Interface replacements in a nanobody directed at a Burkholderiales thioredoxin

The target is a thioredoxin protein from Burkholderiales. Its site combines an acidic, largely helical stretch with neighbouring loops that carry aromatic residues and prolines.

Target sequence: MAPLLVACLCAQWCGICRDWRAGFDALAAQLPPNVAVRWAWIDVEDCADALGDFEPPNFPVLAVQRGGDLLYCAPLPQQPALWLRVLTELARVDGAAARQLAQQAAKAGLPDLRSLI

Starting nanobody sequence: QVQLQESGGGLVQPGGSLRLSCAASGFRVRLFAISWVRQAPGEGREWVSSIIGLEADTYYADSVKGRFTIARDNVKNTLYLLMDSLKSDDTAVYYCARNDKGKELTSWGQGTQVTVSS

Folding the sequences together gives this model.
């Protein structure tokens, strides 16, 4: 399987985002080593032109993609255990379950994460 | 394509009022720091006011504090600058501009002329 691309979308003007950065960076050490993940911190001000009408209600936003398939895109409270739980479940997903998640995630209107990094 | 269009400028007497508008397209105003900046003839650009992010935090230059109000309509994706108690010193071209991550403003409108006749 292609590795997961795991992104946190945030903005520099957001204090919660600045406080969360270290916790996000630390998540890599807490996933099982057999899960192939590329980690990205995405500041919306760096990619404004690509985001178009994307408008989340809150930050931070967790976005997770495998290959070209966005599997998750939603605000998530800045709690490491919650992020790890979601990431662990997404790492196991394939087939029909992955297609269902992708259909739901597509409603967020986020472009392909690979174009944002 | 990112665009900012200012409108609502005009000729007004001292003590008068105007409302400027900045219609944005290609990005959502709620996610960014957006500013009004003005330039009088022969002068550099002067920051006037900003509205920032999801909570719509507002900031004003001392020269306009108490007289100008910045506002934002997220449904129309439009900013406003409500100007009261106008003075001849407020005569300038007013620009709406998006801040990019603490850098100089990188997306500008074409401006709208405000003239306060003395």
């Amino acid at each position: 399987m292609a590795p997961l691309l795991v992104a946190c979308l945030c903005a520099q003007w957001c204090g919660i985002c600045r406080d969360w950065r270290a916790g996000f960076d630390a998540l890599a050490a807490q996933l099982p080593p057999n899960v192939a993940v590329r980690w990205a911190w995405i500041d919306v001000e760096d990619c404004a032109d690509a985001l178009g009408d994307f408008e989340p209600p809150n930050f931070p936003v967790l976005a997770v993609q495998r290959g070209g398939d966005l599997l998750y895109c939603a605000p998530l409270p800045q709690q490491p255990a919650l992020w790890l739980r979601v990431l662990t479940e997404l790492a196991r997903v394939d087939g029909a379950a992955a297609r269902q998640l992708a259909q739901q995630a597509a409603k967020a209107g986020l472009p392909d994460l690979r174009s944002l990094i | 394509q990112v665009q900012l269009q200012e409108s609502g400028g005009g000729l007004v007497q001292p003590g008068g009022s105007l409302r400027l508008s900045c219609a944005a397209s290609g990005f959502r105003v709620r996610l960014f720091a957006i500013s009004w900046v003005r330039q009088a003839p022969g002068e550099g650009r002067e920051w006037v006011s900003s509205i920032i992010g999801l909570e719509a935090d507002t900031y004003y230059a001392d020269s306009v504090k108490g007289r100008f109000t910045i506002a934002r309509d997220n449904v129309k994706n439009t900013l406003y600058l409500l100007m009261d108690s106008l003075k001849s010193d407020d005569t300038a071209v007013y620009y709406c501009a998006r801040n990019d991550k603490g850098k100089e403003l990188t997306s500008w409108g074409q401006g709208t002329q405000v003239t306060v006749s003395s």

All structures and outcomes described here come from computation, not experiment. Residues are numbered sequentially along each chain, without an antibody numbering scheme.

In the starting model, binder Arg28, Arg30, Arg98 and Lys101 form salt bridges with target carboxylates. Binder Phe32 rests on the helix, while Leu31, Ile52 and Leu54 gather around target Trp13. Each mutant is built from and compared with the reference, the best design up to that point.

(1) Introduced into the reference, L31R produces a large loss in predicted binding. Binder Leu31, in CDR1, lies against target Glu55 and Pro56 and hydrogen-bonds to Trp13 through its backbone. The mutant cannot be placed reliably on the target. Despite the nearby glutamate, this position appears to suit a compact hydrophobic side chain better than a long, charged one.

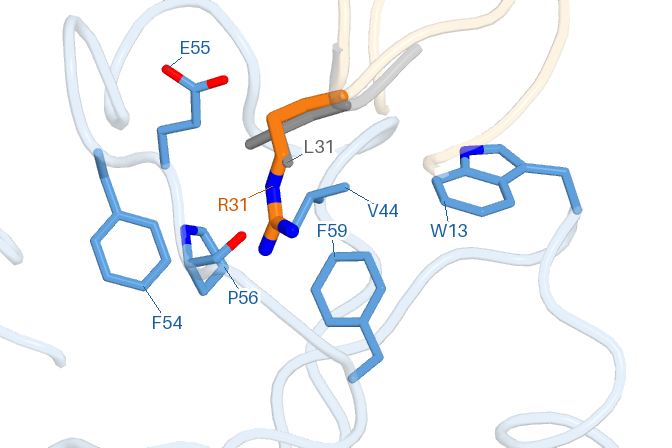
L31R laid onto the earlier design's pose near target Trp13, Glu55 and Pro56, with the old side chain gray, the new one orange and target residues blue. These views use one predicted model apiece and draw its polar contacts as dashes; the text goes by what most predictions agree on, which may be fewer bonds.

(2) The predicted affinity conferred by L54F exceeds that of the reference. In CDR2, binder Leu54 contacts target Trp13, Asn58 and Phe59; phenylalanine keeps these partners and adds Pro57. The broader ring probably covers this aromatic, proline-containing surface more fully. Elsewhere, binder Leu31 reaches target Phe59, and binder Lys101 exchanges its salt bridge with target Asp46 for a backbone-to-backbone hydrogen bond with Glu45. L54F is carried forward.

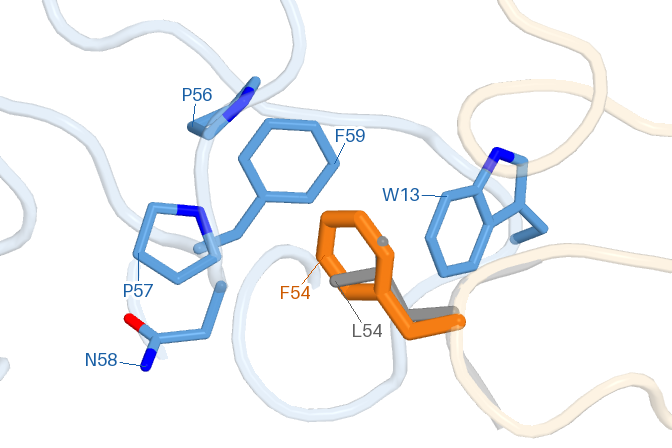
L54F with target Trp13, Pro57, Asn58 and Phe59.

(3) Once G26P and F32Y are introduced into CDR1, the nanobody is predicted to become a much weaker binder. In the reference, binder Gly26 only grazes target Gly52, whereas binder Phe32 sits against target Val44, Glu45 and Ala48. No dependable complex emerges for the mutant. Proline may restrict the loop and the tyrosine hydroxyl may disturb packing, but this pair does not separate the effects.

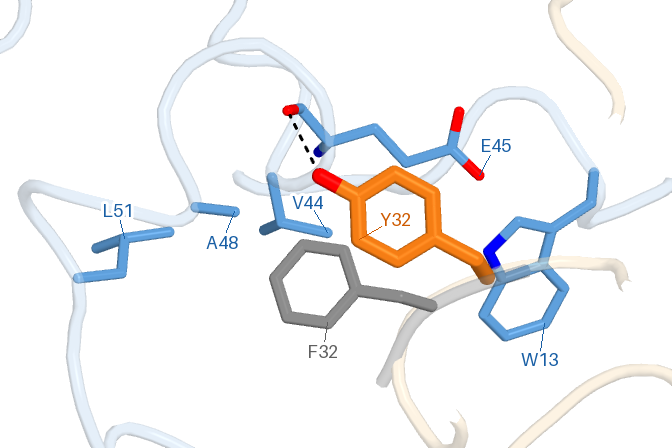
F32Y with target Val44, Glu45 and Ala48.

(4) Engineered into the reference, K101S greatly loosens modelled binding. Binder Lys101, in CDR3, shares a main-chain hydrogen bond with target Glu45, and the mutant has no well-defined binding mode. Serine could in principle keep that bond, so this contact does not explain the loss. Removing a positive charge beside the acidic helix is a plausible cause.

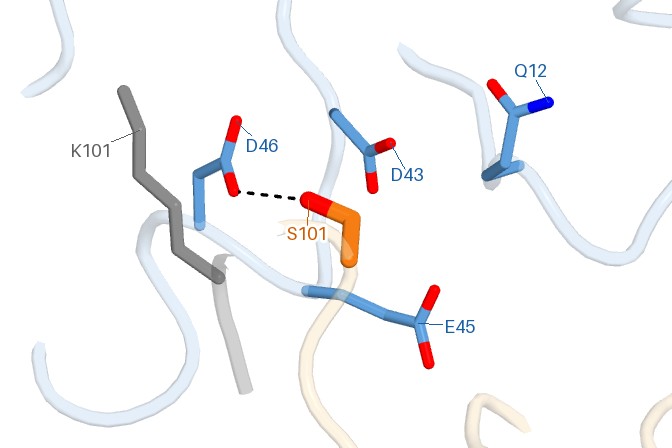
K101S with target Gln12, Asp43, Glu45 and Asp46.

(5) Placed in the reference, G53R produces a steep drop in computed binding. Binder Gly53, in CDR2, makes only marginal contact with target Trp13, and with arginine the nanobody's position becomes uncertain. Glycine may provide the clearance or backbone shape that lets its neighbours, Ile52 and Phe54, reach the tryptophan.

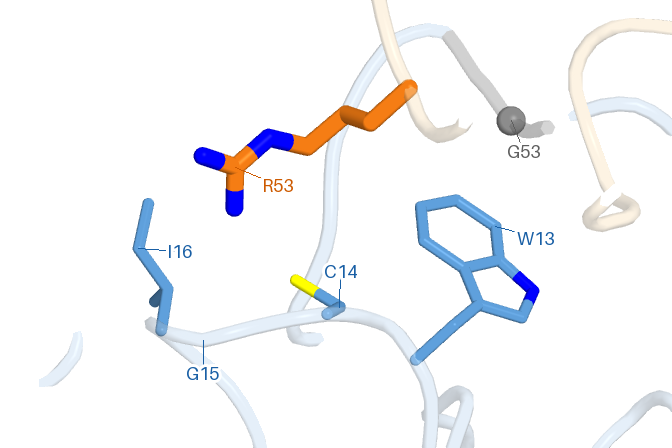
G53R with target Trp13, Cys14, Gly15 and Ile16.

(6) The expected affinity with F54T trails that of the reference. Binder Phe54 spans target Trp13, Pro57, Asn58 and Phe59, but threonine retains only Trp13. Binder Leu31 gains contact with target Glu55, and binder Lys101 recovers its salt bridge to target Asp46 while losing its backbone bond to Glu45. The small, polar side chain probably leaves too much of the loop surface uncovered, and phenylalanine stays.

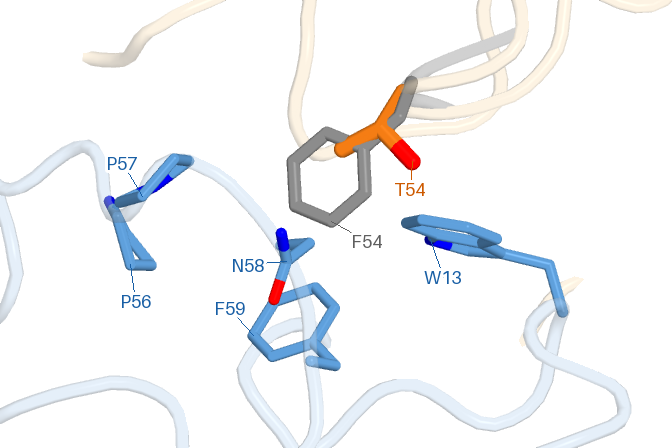
F54T with target Trp13, Pro57, Asn58 and Phe59.

(7) With R30F and F32H in place, the nanobody becomes a far weaker binder in the prediction. Binder Arg30, in CDR1, pairs with target Glu55 and hydrogen-bonds to the backbone of Pro56 and Pro57, interactions that a phenyl ring cannot supply. Histidine at binder position 32 offers the helix a smaller, more polar ring. The mutant yields no trustworthy complex, and either replacement could be responsible.

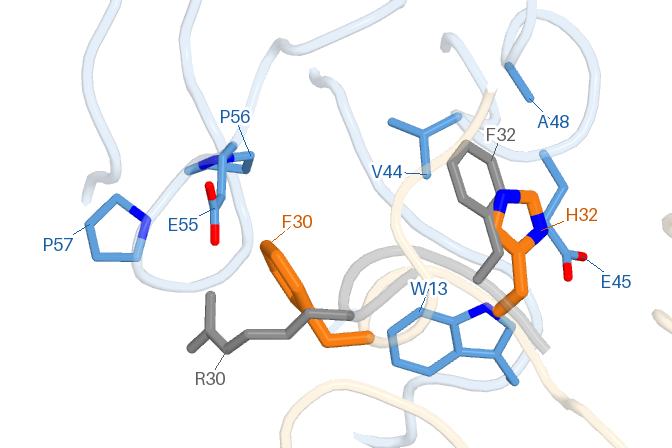
R30F and F32H with target Val44, Glu45, Ala48, Glu55, Pro56 and Pro57.

(8) Built into the reference together, G26H and G53Y sharply loosen predicted binding. The two binder glycines lightly touch target Gly52 and Trp13, respectively, and the mutant's contacts cannot be assigned with confidence. Crowding at position 53 would agree with the G53R result, although a contribution from His26 cannot be excluded.

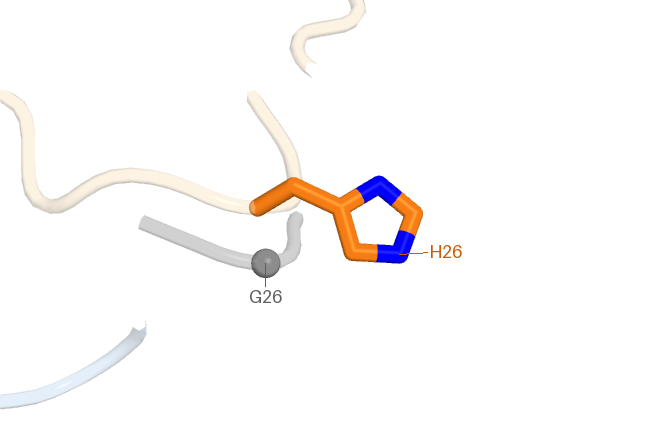
G26H, with no target residue close enough to be drawn.

(9) Introduced alone into the reference, F32Y produces a large loss in modelled binding. The packing of binder Phe32 against target Val44, Glu45 and Ala48 gives way to an uncertain arrangement. Tyrosine adds only a hydroxyl, which suggests that the site lacks room or a hydrogen-bonding partner for it. This replacement could account for mutant 3, leaving the effect of G26P unknown.

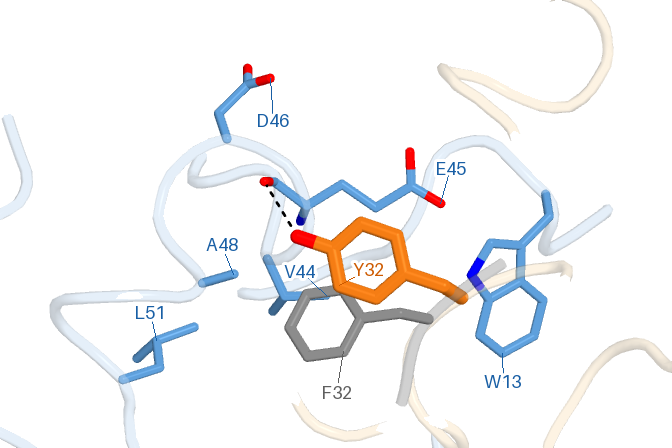
F32Y with target Val44, Glu45, Ala48 and Leu51.

(10) The computed affinity conferred by A33G exceeds that of the reference. Whether alanine or glycine, this CDR1 residue only brushes target Trp13 and Glu45. Binder Lys101 gains packing with target Asp43 and a salt bridge with Asp46, but loses its backbone bond to Glu45. Binder Arg98 loses its salt bridge to target Asp49, and binder Asp100 approaches the like-charged target Asp46. These mixed changes do not clearly explain the gain, though glycine may let the loops settle differently. A33G joins the reference.

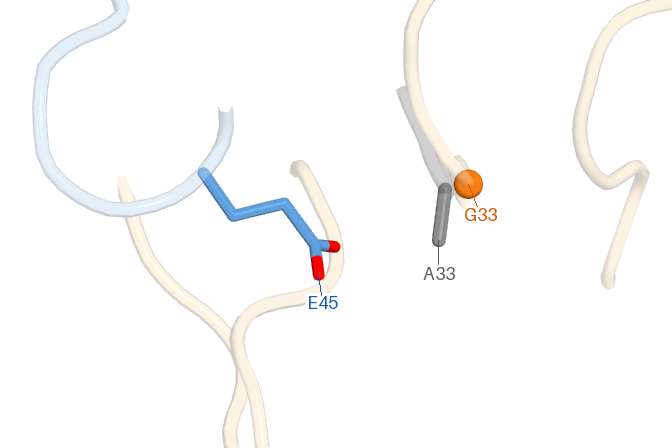
A33G with target Glu45.

(11) Once F27T is introduced, the nanobody is expected to be a weaker binder. In CDR1, binder Phe27 skims target Ala48 and Gly52, while threonine skims Gly52 and Asp53. Binder Arg98 gains packing with target Ala48. Such small shifts do not account for the loss; the aromatic ring may instead support the shape of CDR1.

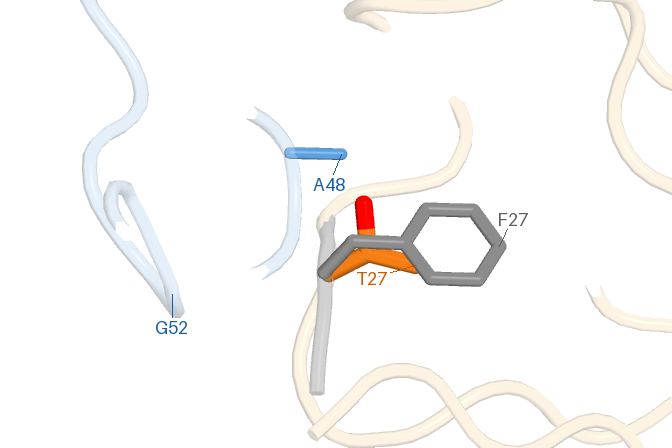
F27T with target Ala48 and Gly52.

(12) Engineered into the reference, R28H and N99F greatly loosen computed binding. Binder Arg28, in CDR1, lies along target Asp53 and Glu55 and forms a salt bridge with the latter, while binder Asn99, in CDR3, scarcely meets target Glu45. The mutant has no reliable placement. The shorter, mostly neutral histidine may forfeit the salt bridge, or phenylalanine may crowd CDR3, but neither effect is isolated.

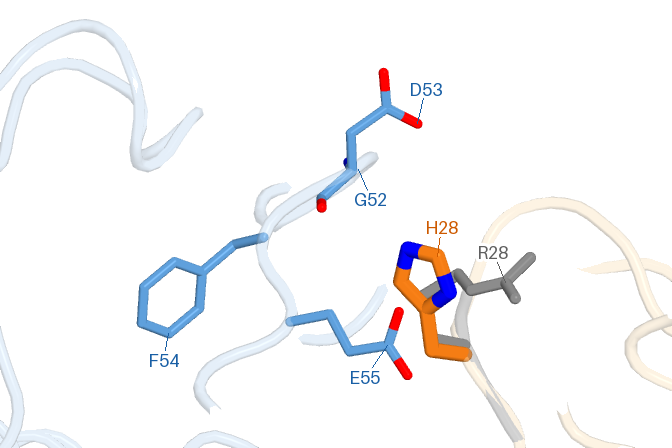
R28H with target Gly52, Asp53, Phe54 and Glu55.

(13) Added to the reference, F27Y and R98F produce a severe loss in predicted binding. Both original residues are peripheral here, with binder Phe27 near target Ala48 and Gly52, and binder Arg98, in CDR3, near target Glu45 and Ala48. The mutant complex is too uncertain to interpret. An added hydroxyl within CDR1 and a lost charge beside the acidic helix are both possible causes.

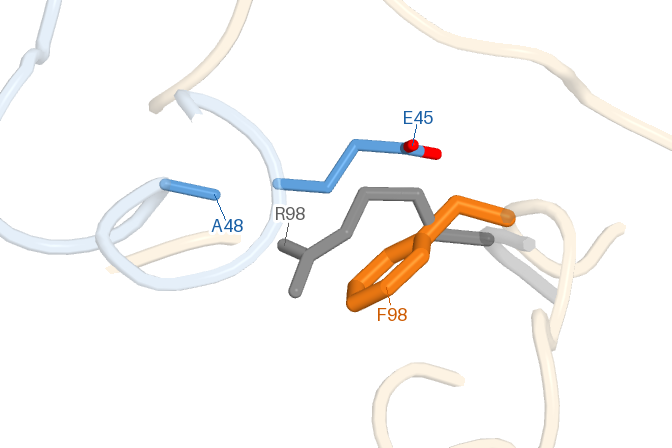
R98F with target Glu45 and Ala48.

(14) The modelled affinity conferred by R98H falls far below that of the reference. Binder Arg98 lightly contacts target Glu45 and Ala48, and histidine keeps only the latter. Binder Gly33 gains a backbone hydrogen bond to target Glu45, while binder Leu31 loses target Val44. These modest changes do not explain so large a loss, which may reflect weaker attraction to the acidic surface or poorer support for CDR3.

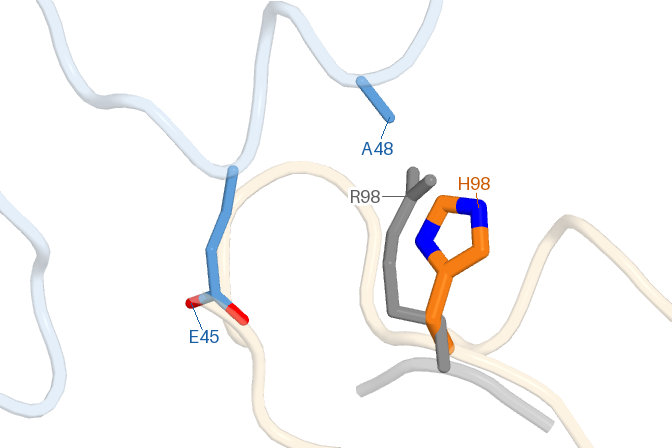
R98H with target Glu45 and Ala48.

(15) Once G26Q and D100R are introduced, the nanobody is predicted to become a tighter binder. In CDR3, binder Asp100 sits near the like charge of target Asp46, whereas Arg100 forms a salt bridge with it. Binder Gln26 remains peripheral, adding target Asp49 to faint contacts with Ala48 and Gly52. Binder Arg30 and Arg98 gain packing with target Pro57 and Ala48, respectively, and binder Leu31 trades target Val44 and Phe59 for target Phe54. Charge reversal is a plausible explanation, but neither replacement is tested alone. Both are carried forward.

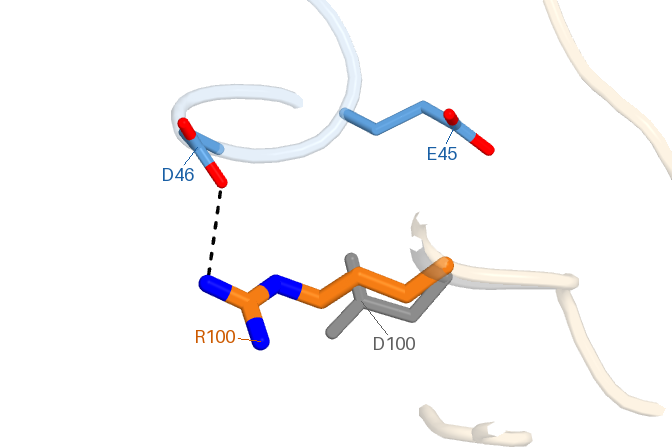
D100R with target Glu45 and Asp46.

(16) Engineered into the reference, G33K greatly loosens predicted binding. Binder Gly33 just reaches target Trp13, and lysine adds only a glancing contact with Glu45, without a salt bridge. The contacts leave the loss unexplained, but the advantage of glycine over both alanine and lysine suggests limited space or a need for backbone flexibility.

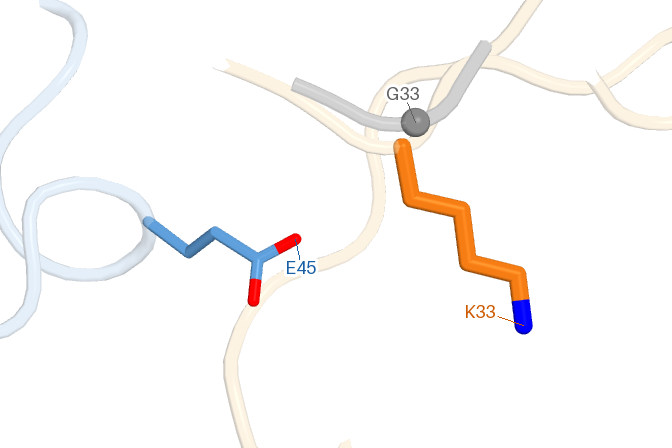
G33K with target Glu45.

The best design overall is mutant 15, which carries G26Q, A33G, L54F and D100R. Its predicted binding is far better than that of the starting nanobody, and its interface is modelled with confidence.

Final nanobody sequence: QVQLQESGGGLVQPGGSLRLSCAASQFRVRLFGISWVRQAPGEGREWVSSIIGFEADTYYADSVKGRFTIARDNVKNTLYLLMDSLKSDDTAVYYCARNRKGKELTSWGQGTQVTVSS

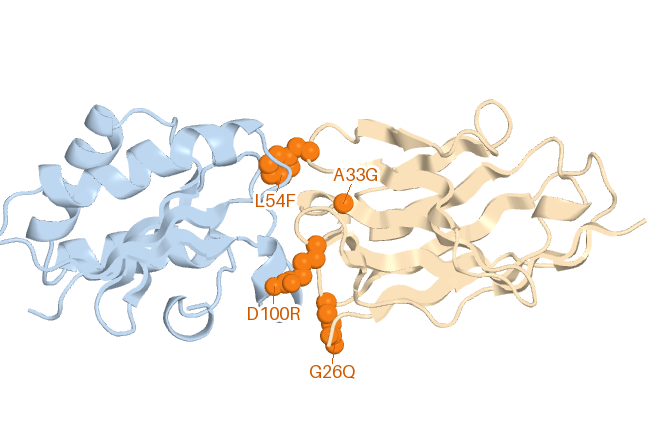
The final complex, with the target pale blue, the binder pale orange and side chains that differ from the start shown as orange spheres.

Against this target, the predictions favor hydrophobic packing bordered by positive charge. Binder Leu31 and Phe32 supply nonpolar contacts with the target loop and helix, and binder Ile52 meets target Trp13. At binder position 54, phenylalanine covers target Trp13 and Pro57 to Phe59 better than leucine or threonine. Among the basic residues, binder Arg28 and Arg30 engage the loop around target Glu55, binder Arg98 rests on target Ala48, and binder Arg100 and Lys101 pair with target Asp46. The evidence for positions 28, 30 and 100 comes only from paired replacements.

The predictions also favor glycine at binder positions 33 and 53 and phenylalanine at 27, although these residues make little direct contact. They argue against enlarging either glycine, placing arginine at 31, adding a hydroxyl to Phe32, or removing the positive charges that face the acidic helix.